# Designing a Minibinder Against a DUF4258 Domain: An Annotated Walk-Through

The target is a DUF4258 domain-containing protein from the Patescibacteria group, and the sequence shown may be only one domain of it. The binder is a 93-residue minibinder. Edits were tried one after another, each on the best design so far, called here the current lead. A structure prediction model supplied the poses and judged how well each interface should bind; nothing was measured in a laboratory.

Target sequence: MKVVFTKHATKKFTDLKLLGVFLSRKKIFSIIDKPLRTDKSSDYPNVIACGELDQTHVILVVYKIEDDIITIITFFPGRKRRYLK

Starting binder sequence: QSAISRKNLLDFLENVADAFFETVVKYLKRRIRRSGGGGGLSKAALKRLAREALEQFLEDAFSQLNAPPDPEIREAFRFLLEDEIDFLVDKLQ

Computed backbone of the complex, before any changes:
Amino acid sequence: MKVVFTKHATKKFTDLKLLGVFLSRKKIFSIIDKPLRTDKSSDYPNVIACGELDQTHVILVVYKIEDDIITIITFFPGRKRRYLK
Amino acid sequence: QSAISRKNLLDFLENVADAFFETVVKYLKRRIRRSGGGGGLSKAALKRLAREALEQFLEDAFSQLNAPPDPEIREAFRFLLEDEIDFLVDKLQ
């Protein structure tokens, strides 16, 4: 299955790096593959995958699947307290 | 005043984001649930309101710094929060 990033999502790597958050495309793929949580209903047809960033933070990845293509729409860090409770 | 260390800036920005979202998102949820006579605000209108609140909030937060961050860092933080706003508004019932 092919994975593509929107222009917005591609820019997020640079923006997050400026804020001291270092992520790779491989990390985003791993979160989609083995998420801590998945929400398939709140932003349908988009899927929201939650993965671990560090001891106190997660990364939320918003993506959709159309015609065997996974499109990464965006992703952002958040505190575990807000998103895993 | 020397520049804020990168770690201290990140800690400050994360606390700012937490305060913003706990206050503003709860307020927006109340507006939707308590809007009785005029119908509920659209998700687009809520995103617009939240973004206006974000601009004022960032102005206030960054005015507290003796050495404000580079404009690129400020814009990166704004983009991060705008994405989170869109996500949270889309989850509102």

## The site

The binder meets a surface built from several parts of the target: a helix running from H8 to L19, the loop residues G20 and V21, strand residues including D39, I48, H57 and the stretch T74 to R79, and a short helical piece with R81, R82 and Y83. The surface is mixed. L16, L19, I48, L60 and F76 are greasy; K12, R79 and R82 are positive; D15, D39 and D43 are negative.

In the starting design, binder helices 1 and 3 make the contacts. Helix 1 lies near H57, R79 and R82, while helix 3 runs past K12, F76, Y83 and D43.

## 1. E14H

The first mutant changed E14, on binder helix 1. This glutamate hydrogen-bonded to target H57 and packed against it. With histidine there, computed binding went up, and the mutant became the current lead. H14 kept the hydrogen bond to H57 and now packed on P77, G78 and R79. A likely reason is that histidine's flat ring offers packing surface while staying polar enough to bond with H57.

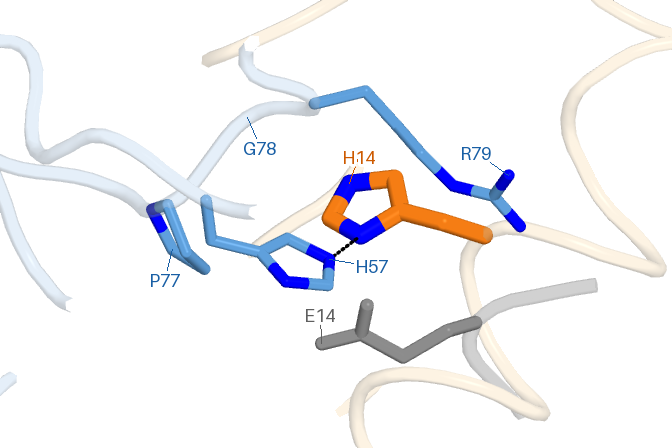
E14H beside target residues H57, P77, G78 and R79, with the old side chain in gray, the new one in orange and the target in blue. The close-ups each come from a single predicted structure, whose polar contacts are dashed; the text goes by what most predictions agree on, which may be fewer bonds.

## 2. F21Q

F21 sits further along helix 1, where its ring packed on target R82. The edit put glutamine in its place. Predicted affinity fell sharply, so the lead stayed as it was. The model gave no trustworthy placement for Q21, so its new contacts cannot be read. The loss may reflect the missing aromatic ring, which had lain against the arginine.

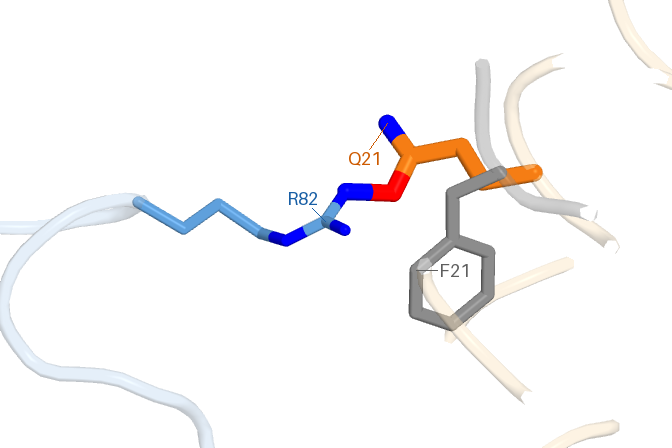
F21Q near target residue R82.

## 3. F87Y

F87, on binder helix 3, packed among target residues I48, L60, F76 and Y83. Tyrosine keeps the ring and adds a hydroxyl. The predicted effect was positive, and the edit was carried forward. Y87 held all four packing contacts and gained both packing and a hydrogen bond with D39. The hydroxyl probably helps by giving that acidic residue a polar partner at the edge of a greasy pocket.

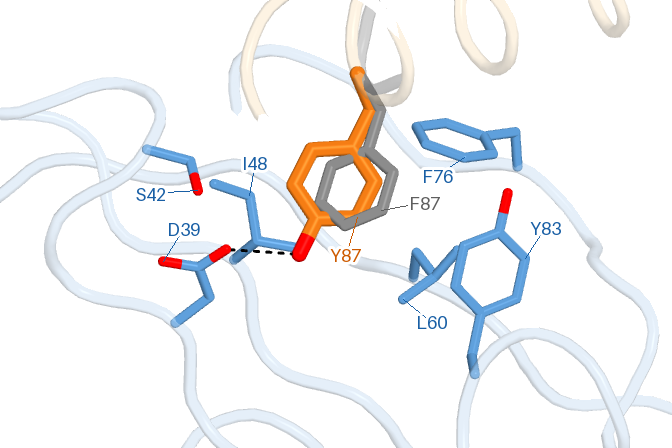
F87Y among target residues D39, S42, I48, L60, F76 and Y83.

## 4. E84I

On helix 3, E84 packed on target F76 and Y83 and hydrogen-bonded to Y83. This edit replaced it with isoleucine. It is expected to hurt binding badly, and the lead was kept. I84 touched only F76. Elsewhere, H14 lost its hydrogen bond to H57, D18 its salt bridge with R81, and F21 its packing on R82. Isoleucine cannot hydrogen-bond through its side chain, which may explain part of the loss.

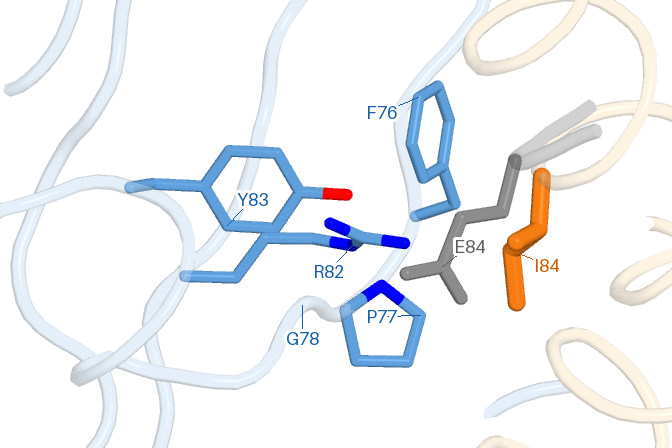
E84I near target residues F76, P77, G78, R82 and Y83.

## 5. D90A

D90, near the end of helix 3, packed on target S42 and D43, but its negative charge sat close to that of D43. Alanine removes the charge and most of the side chain. Computed binding held about level, so the lead did not change. A90 still packed on D43 but no longer on S42, and L80 lost its contact with F76. Relief from the like charges may have roughly offset the lost contacts.

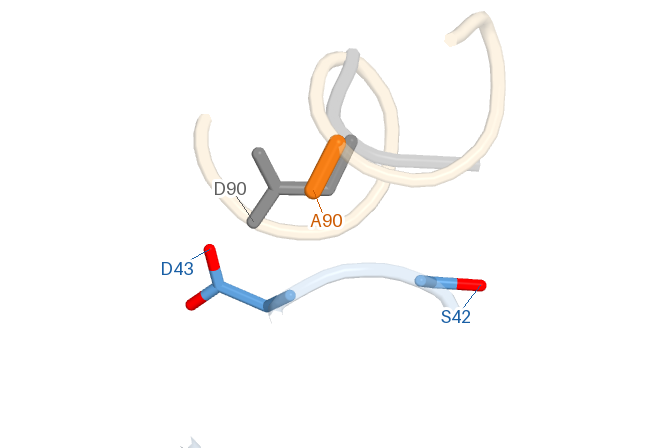
D90A near target residues S42 and D43.

## 6. Y87M

This mutant returned to position 87, where the lead's tyrosine hydrogen-bonded to D39 and packed on D39, I48, L60, F76 and Y83. Methionine is greasy and flexible, with no ring or hydroxyl. Predicted affinity fell, and the tyrosine stayed. M87 still packed on I48, L60, F76 and Y83, but both contacts with D39 were gone. Since the greasy contacts survived, the missing polar partner for D39 is a plausible cause.

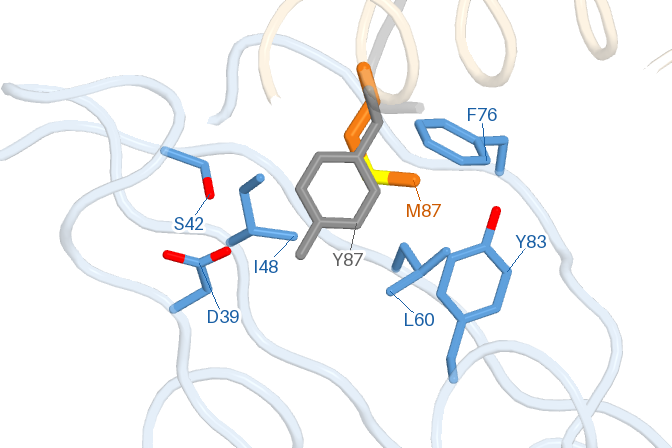
Y87M among target residues D39, S42, I48, L60, F76 and Y83.

## 7. D11I

D11, on helix 1, made only slight contact with target T56, H57 and R79. The edit swapped this small acid for isoleucine. The predicted effect was strongly negative, and the lead stood. I11 grazed H57 alone. Further off, K43 lost its hydrogen bond to the backbone of S42, and Y87 lost its packing on D39. Removing a negative charge near R79 may matter, but such light contacts do not account for so large a drop.

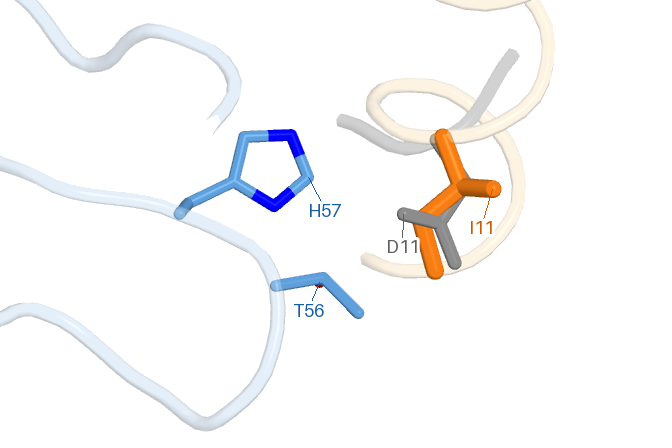
D11I near target residues T56 and H57.

## 8. E75K, F79S, D90A and K91Q

Four helix 3 edits came together. E75 had no steady contact with the target, and F79 packed on K11 and K12. D90 packed on S42 and D43 with its charge close to D43, while K91 lay loosely near D39, S42 and Y83. Together they are expected to enhance affinity, and all four joined the lead.

S79 hydrogen-bonded to K12 through its backbone, and its side chain bonded with K12 and D15. A90 packed on D43, Q91 stayed loosely near D39 and S42, and K75 touched nothing steadily. Serine's polarity suits its charged neighbors, but no single edit can be credited; D90A alone had made no real difference.

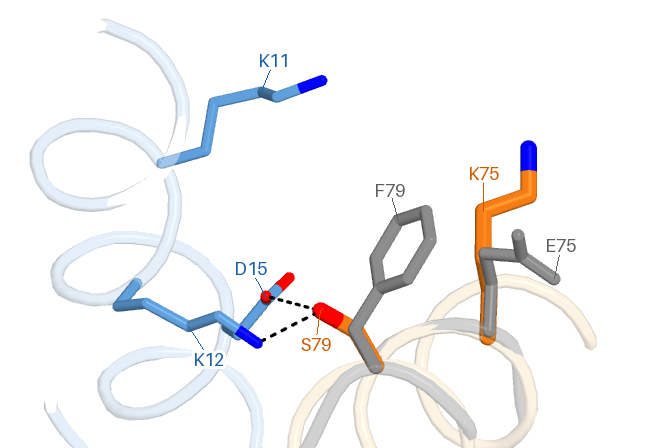
F79S and E75K, with target residues K11, K12 and D15.

## 9. F21H

Here F21, still packed on target R82, became histidine, a smaller and more polar ring. Computed binding went down by a wide margin, and phenylalanine was retained. H21 packed on R82 and even hydrogen-bonded to it, so the local contacts do not explain the result. At a distance, S79 lost both its backbone and side-chain hydrogen bonds to K12. Perhaps the position needs the larger, greasier ring.

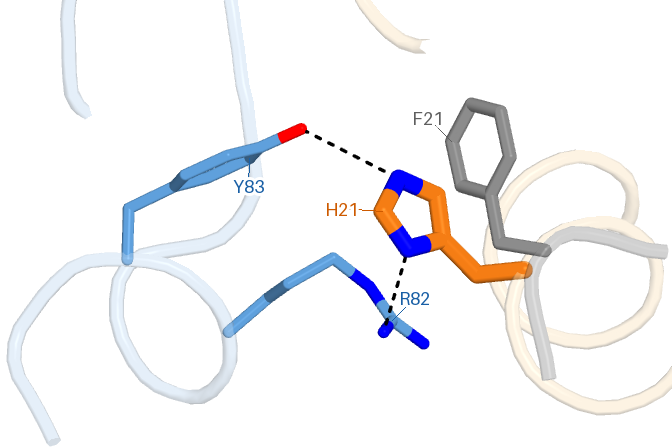
F21H near target residues R82 and Y83.

## 10. N15D

N15, on binder helix 1, hydrogen-bonded to target R79. Aspartate is nearly the same size but carries a negative charge. The edit is expected to reduce affinity, so the asparagine remained. The binder's new D15 formed a salt bridge with R79, and the backbone of D11 gained a hydrogen bond to the same arginine. On paper these look like improvements, and the contacts give no reason for the fall.

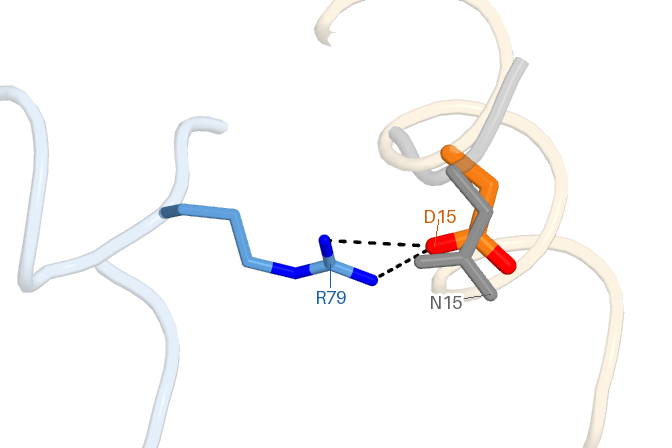
N15D facing target residue R79.

## 11. E84I, on the newer lead

The isoleucine edit was tried again at E84, now with the four edits of mutant 8 in place. E84 still packed on target F76 and Y83 and hydrogen-bonded to Y83. Predicted affinity fell once more, plainly though less severely than before, and the lead was unchanged. I84 again touched only F76, and the same contacts from H14, D18 and F21 were lost. R6 gained a salt bridge with D54, which evidently did not compensate. The lost polar link to Y83 remains a reasonable explanation.

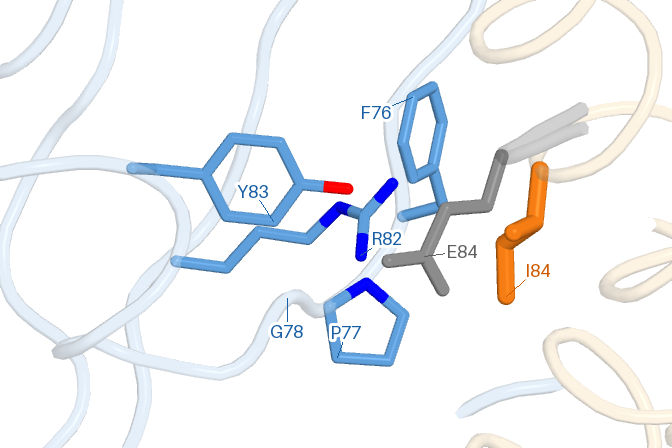
E84I on the newer lead, near target residues F76, P77, G78, R82 and Y83.

## 12. E84L

Leucine, another greasy side chain but with a different shape, was placed at the same position, where E84 made its contacts with F76 and Y83. The predicted effect was negative, and large; glutamate stayed in the lead. L84 packed on F76 alone. H14 lost its hydrogen bonds to H57 and to the backbone of P77, along with its packing on P77. As with isoleucine, the side chain can no longer hydrogen-bond to Y83.

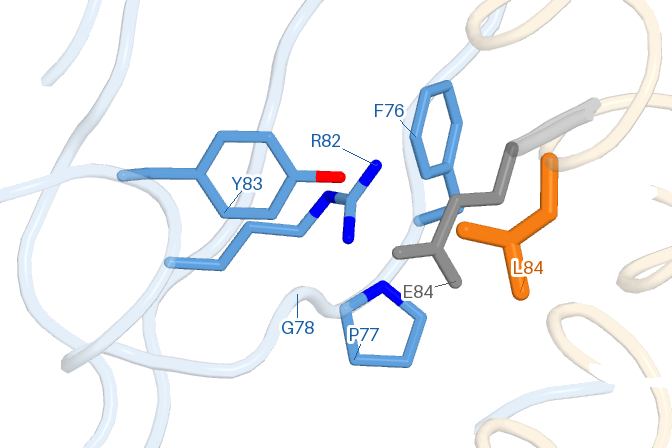
E84L near target residues F76, P77, G78, R82 and Y83.

## 13. S79F, L80A, Y87L and Q91I

This mutant changed four helix 3 positions. S79 hydrogen-bonded with target K12 and D15; L80 packed on D15, L16, L19, F76 and P77; Y87 bonded to D39 and packed on D39, I48, F76 and Y83; Q91 lay loosely near D39 and S42. Computed binding dropped steeply, and none of the edits was kept.

F79 and A80 were left with only slight contacts. L87 packed on I48, L60, F76 and Y83 but lost D39, and I91 packed on S42. Alanine's small size may leave the greasy patch poorly covered, though the four effects cannot be separated.

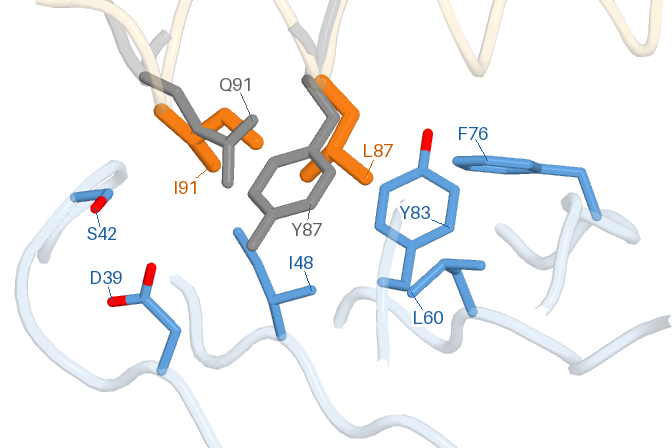
Y87L and Q91I among target residues D39, S42, I48, L60, F76 and Y83.

## 14. Y87E

Y87, with its hydrogen bond to D39 and its packing on D39, I48, F76 and Y83, was exchanged for glutamate. This is expected to hurt binding severely, so tyrosine was kept. E87 packed on D43, I48, V62 and F76, with its charge close to that of D43, and L88 lost its contact with Y83. A negative side chain beside a negative target residue is a probable cause.

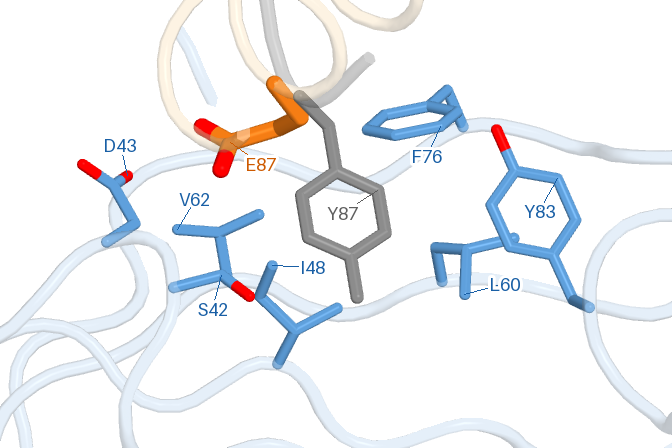
Y87E near target residues S42, D43, I48, L60, V62, F76 and Y83.

## 15. E72Y, A76Y, S79N and D83Q

Four more helix 3 edits were combined. E72 only brushed target L18, and A76 packed on D15 and L18. S79 hydrogen-bonded with K12 and D15. D83 formed a salt bridge with K12, hydrogen-bonded to H8 and T74, and packed on H8, T74 and F76.

Predicted affinity collapsed, and the lead held. None of the new side chains was placed confidently. Losing D83's charge opposite K12 could contribute, as could the two bulky tyrosines, but the mutant does not say which.

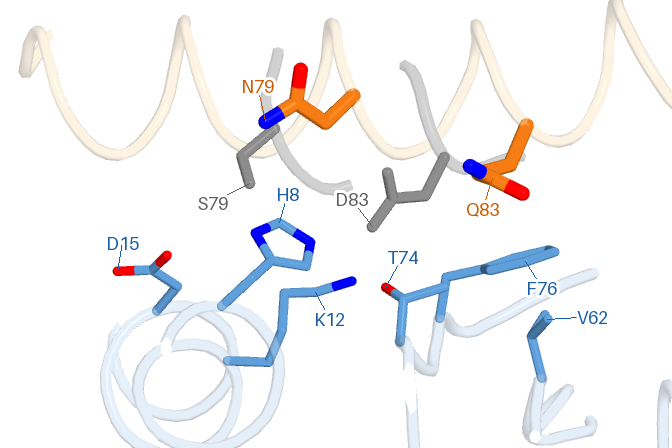
D83Q and S79N, with target residues H8, K12, D15, V62, T74 and F76.

## 16. K7H, L9V, L10T and D83Y

Three edits fell on helix 1 and one on helix 3. K7 hydrogen-bonded to target T56, L9 packed on L19, and L10 packed on H57 and P77. D83 had the salt bridge with K12, hydrogen bonds to H8 and T74, and packing just described. The predicted effect was heavily negative, and the lead carried on unaltered. Again no new side chain had a reliable position. Tyrosine cannot replace aspartate's charge opposite K12, but three other changes share the blame.

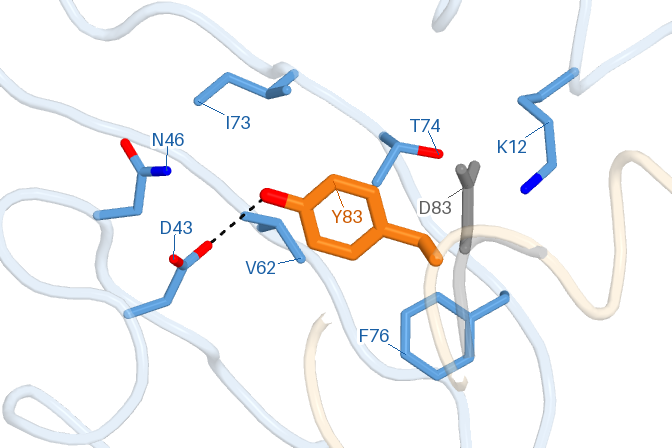
D83Y near target residues K12, D43, N46, V62, I73, T74 and F76.

## 17. R6L, K7L, F21Y and E72N

R6 packed on target G20, K7 hydrogen-bonded to T56, F21 packed on R82, and E72 brushed L18. All four were changed at once. Computed binding went down, and the lead was retained. L6 and L7 had no steady contact, whereas Y21 still packed on R82 and N72 still brushed L18. H14 also lost its hydrogen bond to H57. Leucine cannot supply the hydrogen bond K7 had made, one possible factor among four edits.

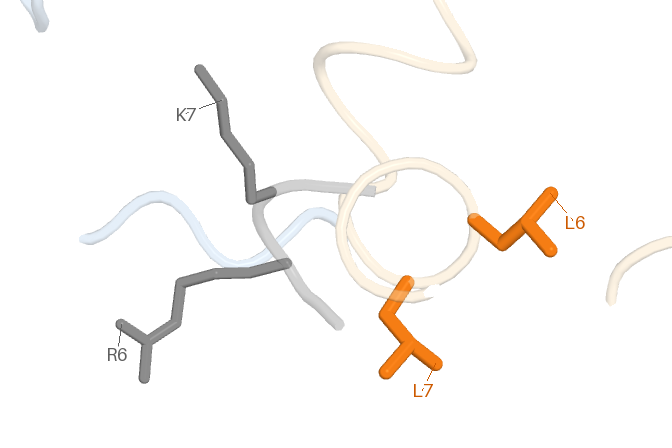
R6L and K7L, with the old binder laid onto the new pose and no target residue close enough to be drawn.

## 18. R6S, E72K, A76P and E84M

This combination altered R6, packed on target G20; E72, lightly against L18; A76, packed on D15 and L18; and E84, bonded to Y83 and packed on Y83 and F76. It is expected to reduce affinity, and the lead stayed put. The binder settled into a different pose, in which M84 packed on F76 and the other three new residues had no steady contact. Proline fits poorly inside a helix, which might contribute, but the shifted pose makes any single cause uncertain.

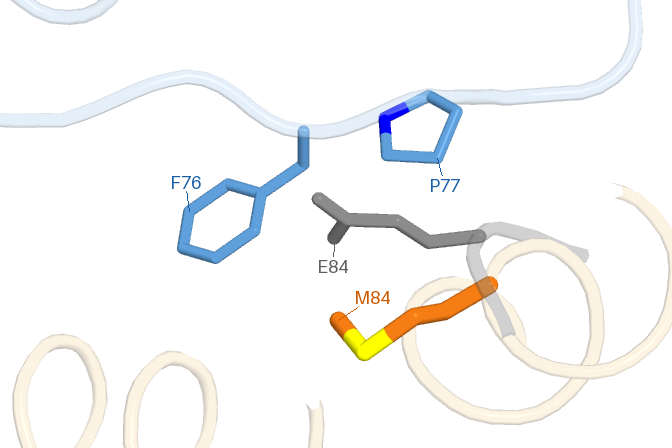
E84M near target residues F76 and P77, with the old binder laid onto the new pose.

## 19. N15A

Alanine replaced N15, the helix 1 residue hydrogen-bonded to target R79. Predicted affinity declined, and asparagine kept its place. A15 made no steady contact, and D18 lost its salt bridge with R81. Alanine's side chain cannot hydrogen-bond, which offers a simple reason here, though it does not explain why aspartate also did worse.

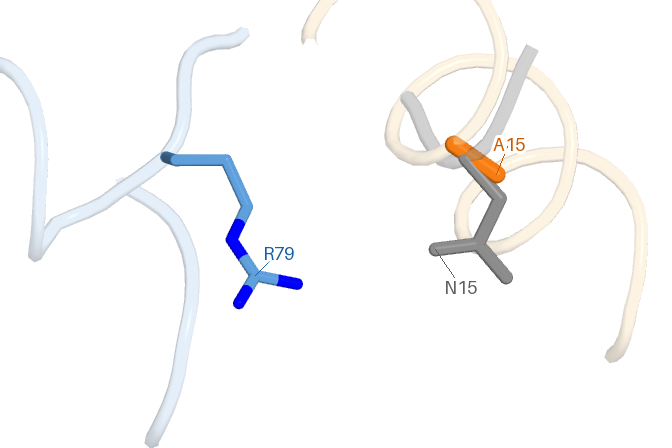
N15A near target residue R79.

## The best design

The best design overall was the lead set by mutant 8. It carries E14H, F87Y, E75K, F79S, D90A and K91Q, and its computed binding is far better than that of the start.

Final binder sequence: QSAISRKNLLDFLHNVADAFFETVVKYLKRRIRRSGGGGGLSKAALKRLAREALEQFLEDAFSQLNAPPDPEIRKAFRSLLEDEIDYLVAQLQ

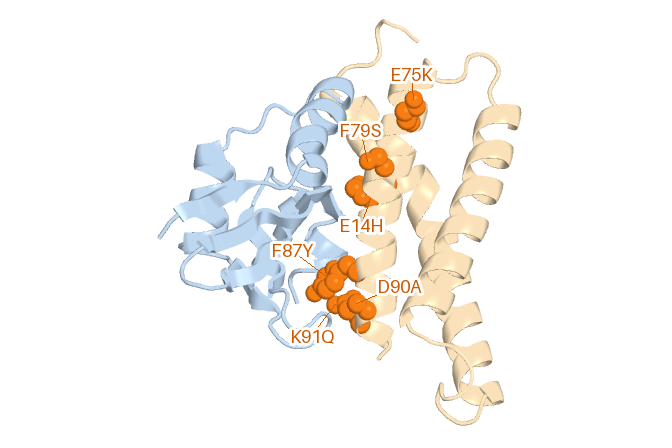
The whole final complex, with the target in pale blue, the binder in pale orange and the side chains that differ from the start as orange spheres.

## What this target wants from a binder

On helix 1, the predictions favor phenylalanine at position 21, against target R82. Glutamine and histidine each did much worse, and tyrosine was tried only in a losing group. Asparagine is favored at 15, facing R79, over both aspartate and alanine; a salt bridge there was not enough. Histidine beat glutamate at 14, near H57 and P77. Aspartate at 11 is worth keeping, although its contacts do not show why.

On helix 3, position 87 favors an aromatic ring with a hydroxyl, which fills the pocket around I48 and F76 and reaches D39. Phenylalanine and methionine did less well there, and glutamate much less. Position 84 favors glutamate, which can bond to Y83: isoleucine and leucine both lowered computed binding, and methionine appeared in a group that did too. At 90, alanine served about as well as aspartate beside D43.

Other lessons are less certain because edits came together. Serine at 79 suits K12 and D15 and arrived with a gain, but three other edits came with it. Leucine at 80, aspartate at 83 and the helix 1 residues K7, L9 and L10 make sensible contacts, yet were changed only in groups that lost.

In short, the predictions favor matching each part of this mixed surface: rings against R82 and the I48–F76 pocket, and polar groups where Y83, D39 and R79 can be met. They advise against greasy side chains at 84 and a negative charge at 87. They also show that a new contact, even a salt bridge, does not guarantee better predicted binding.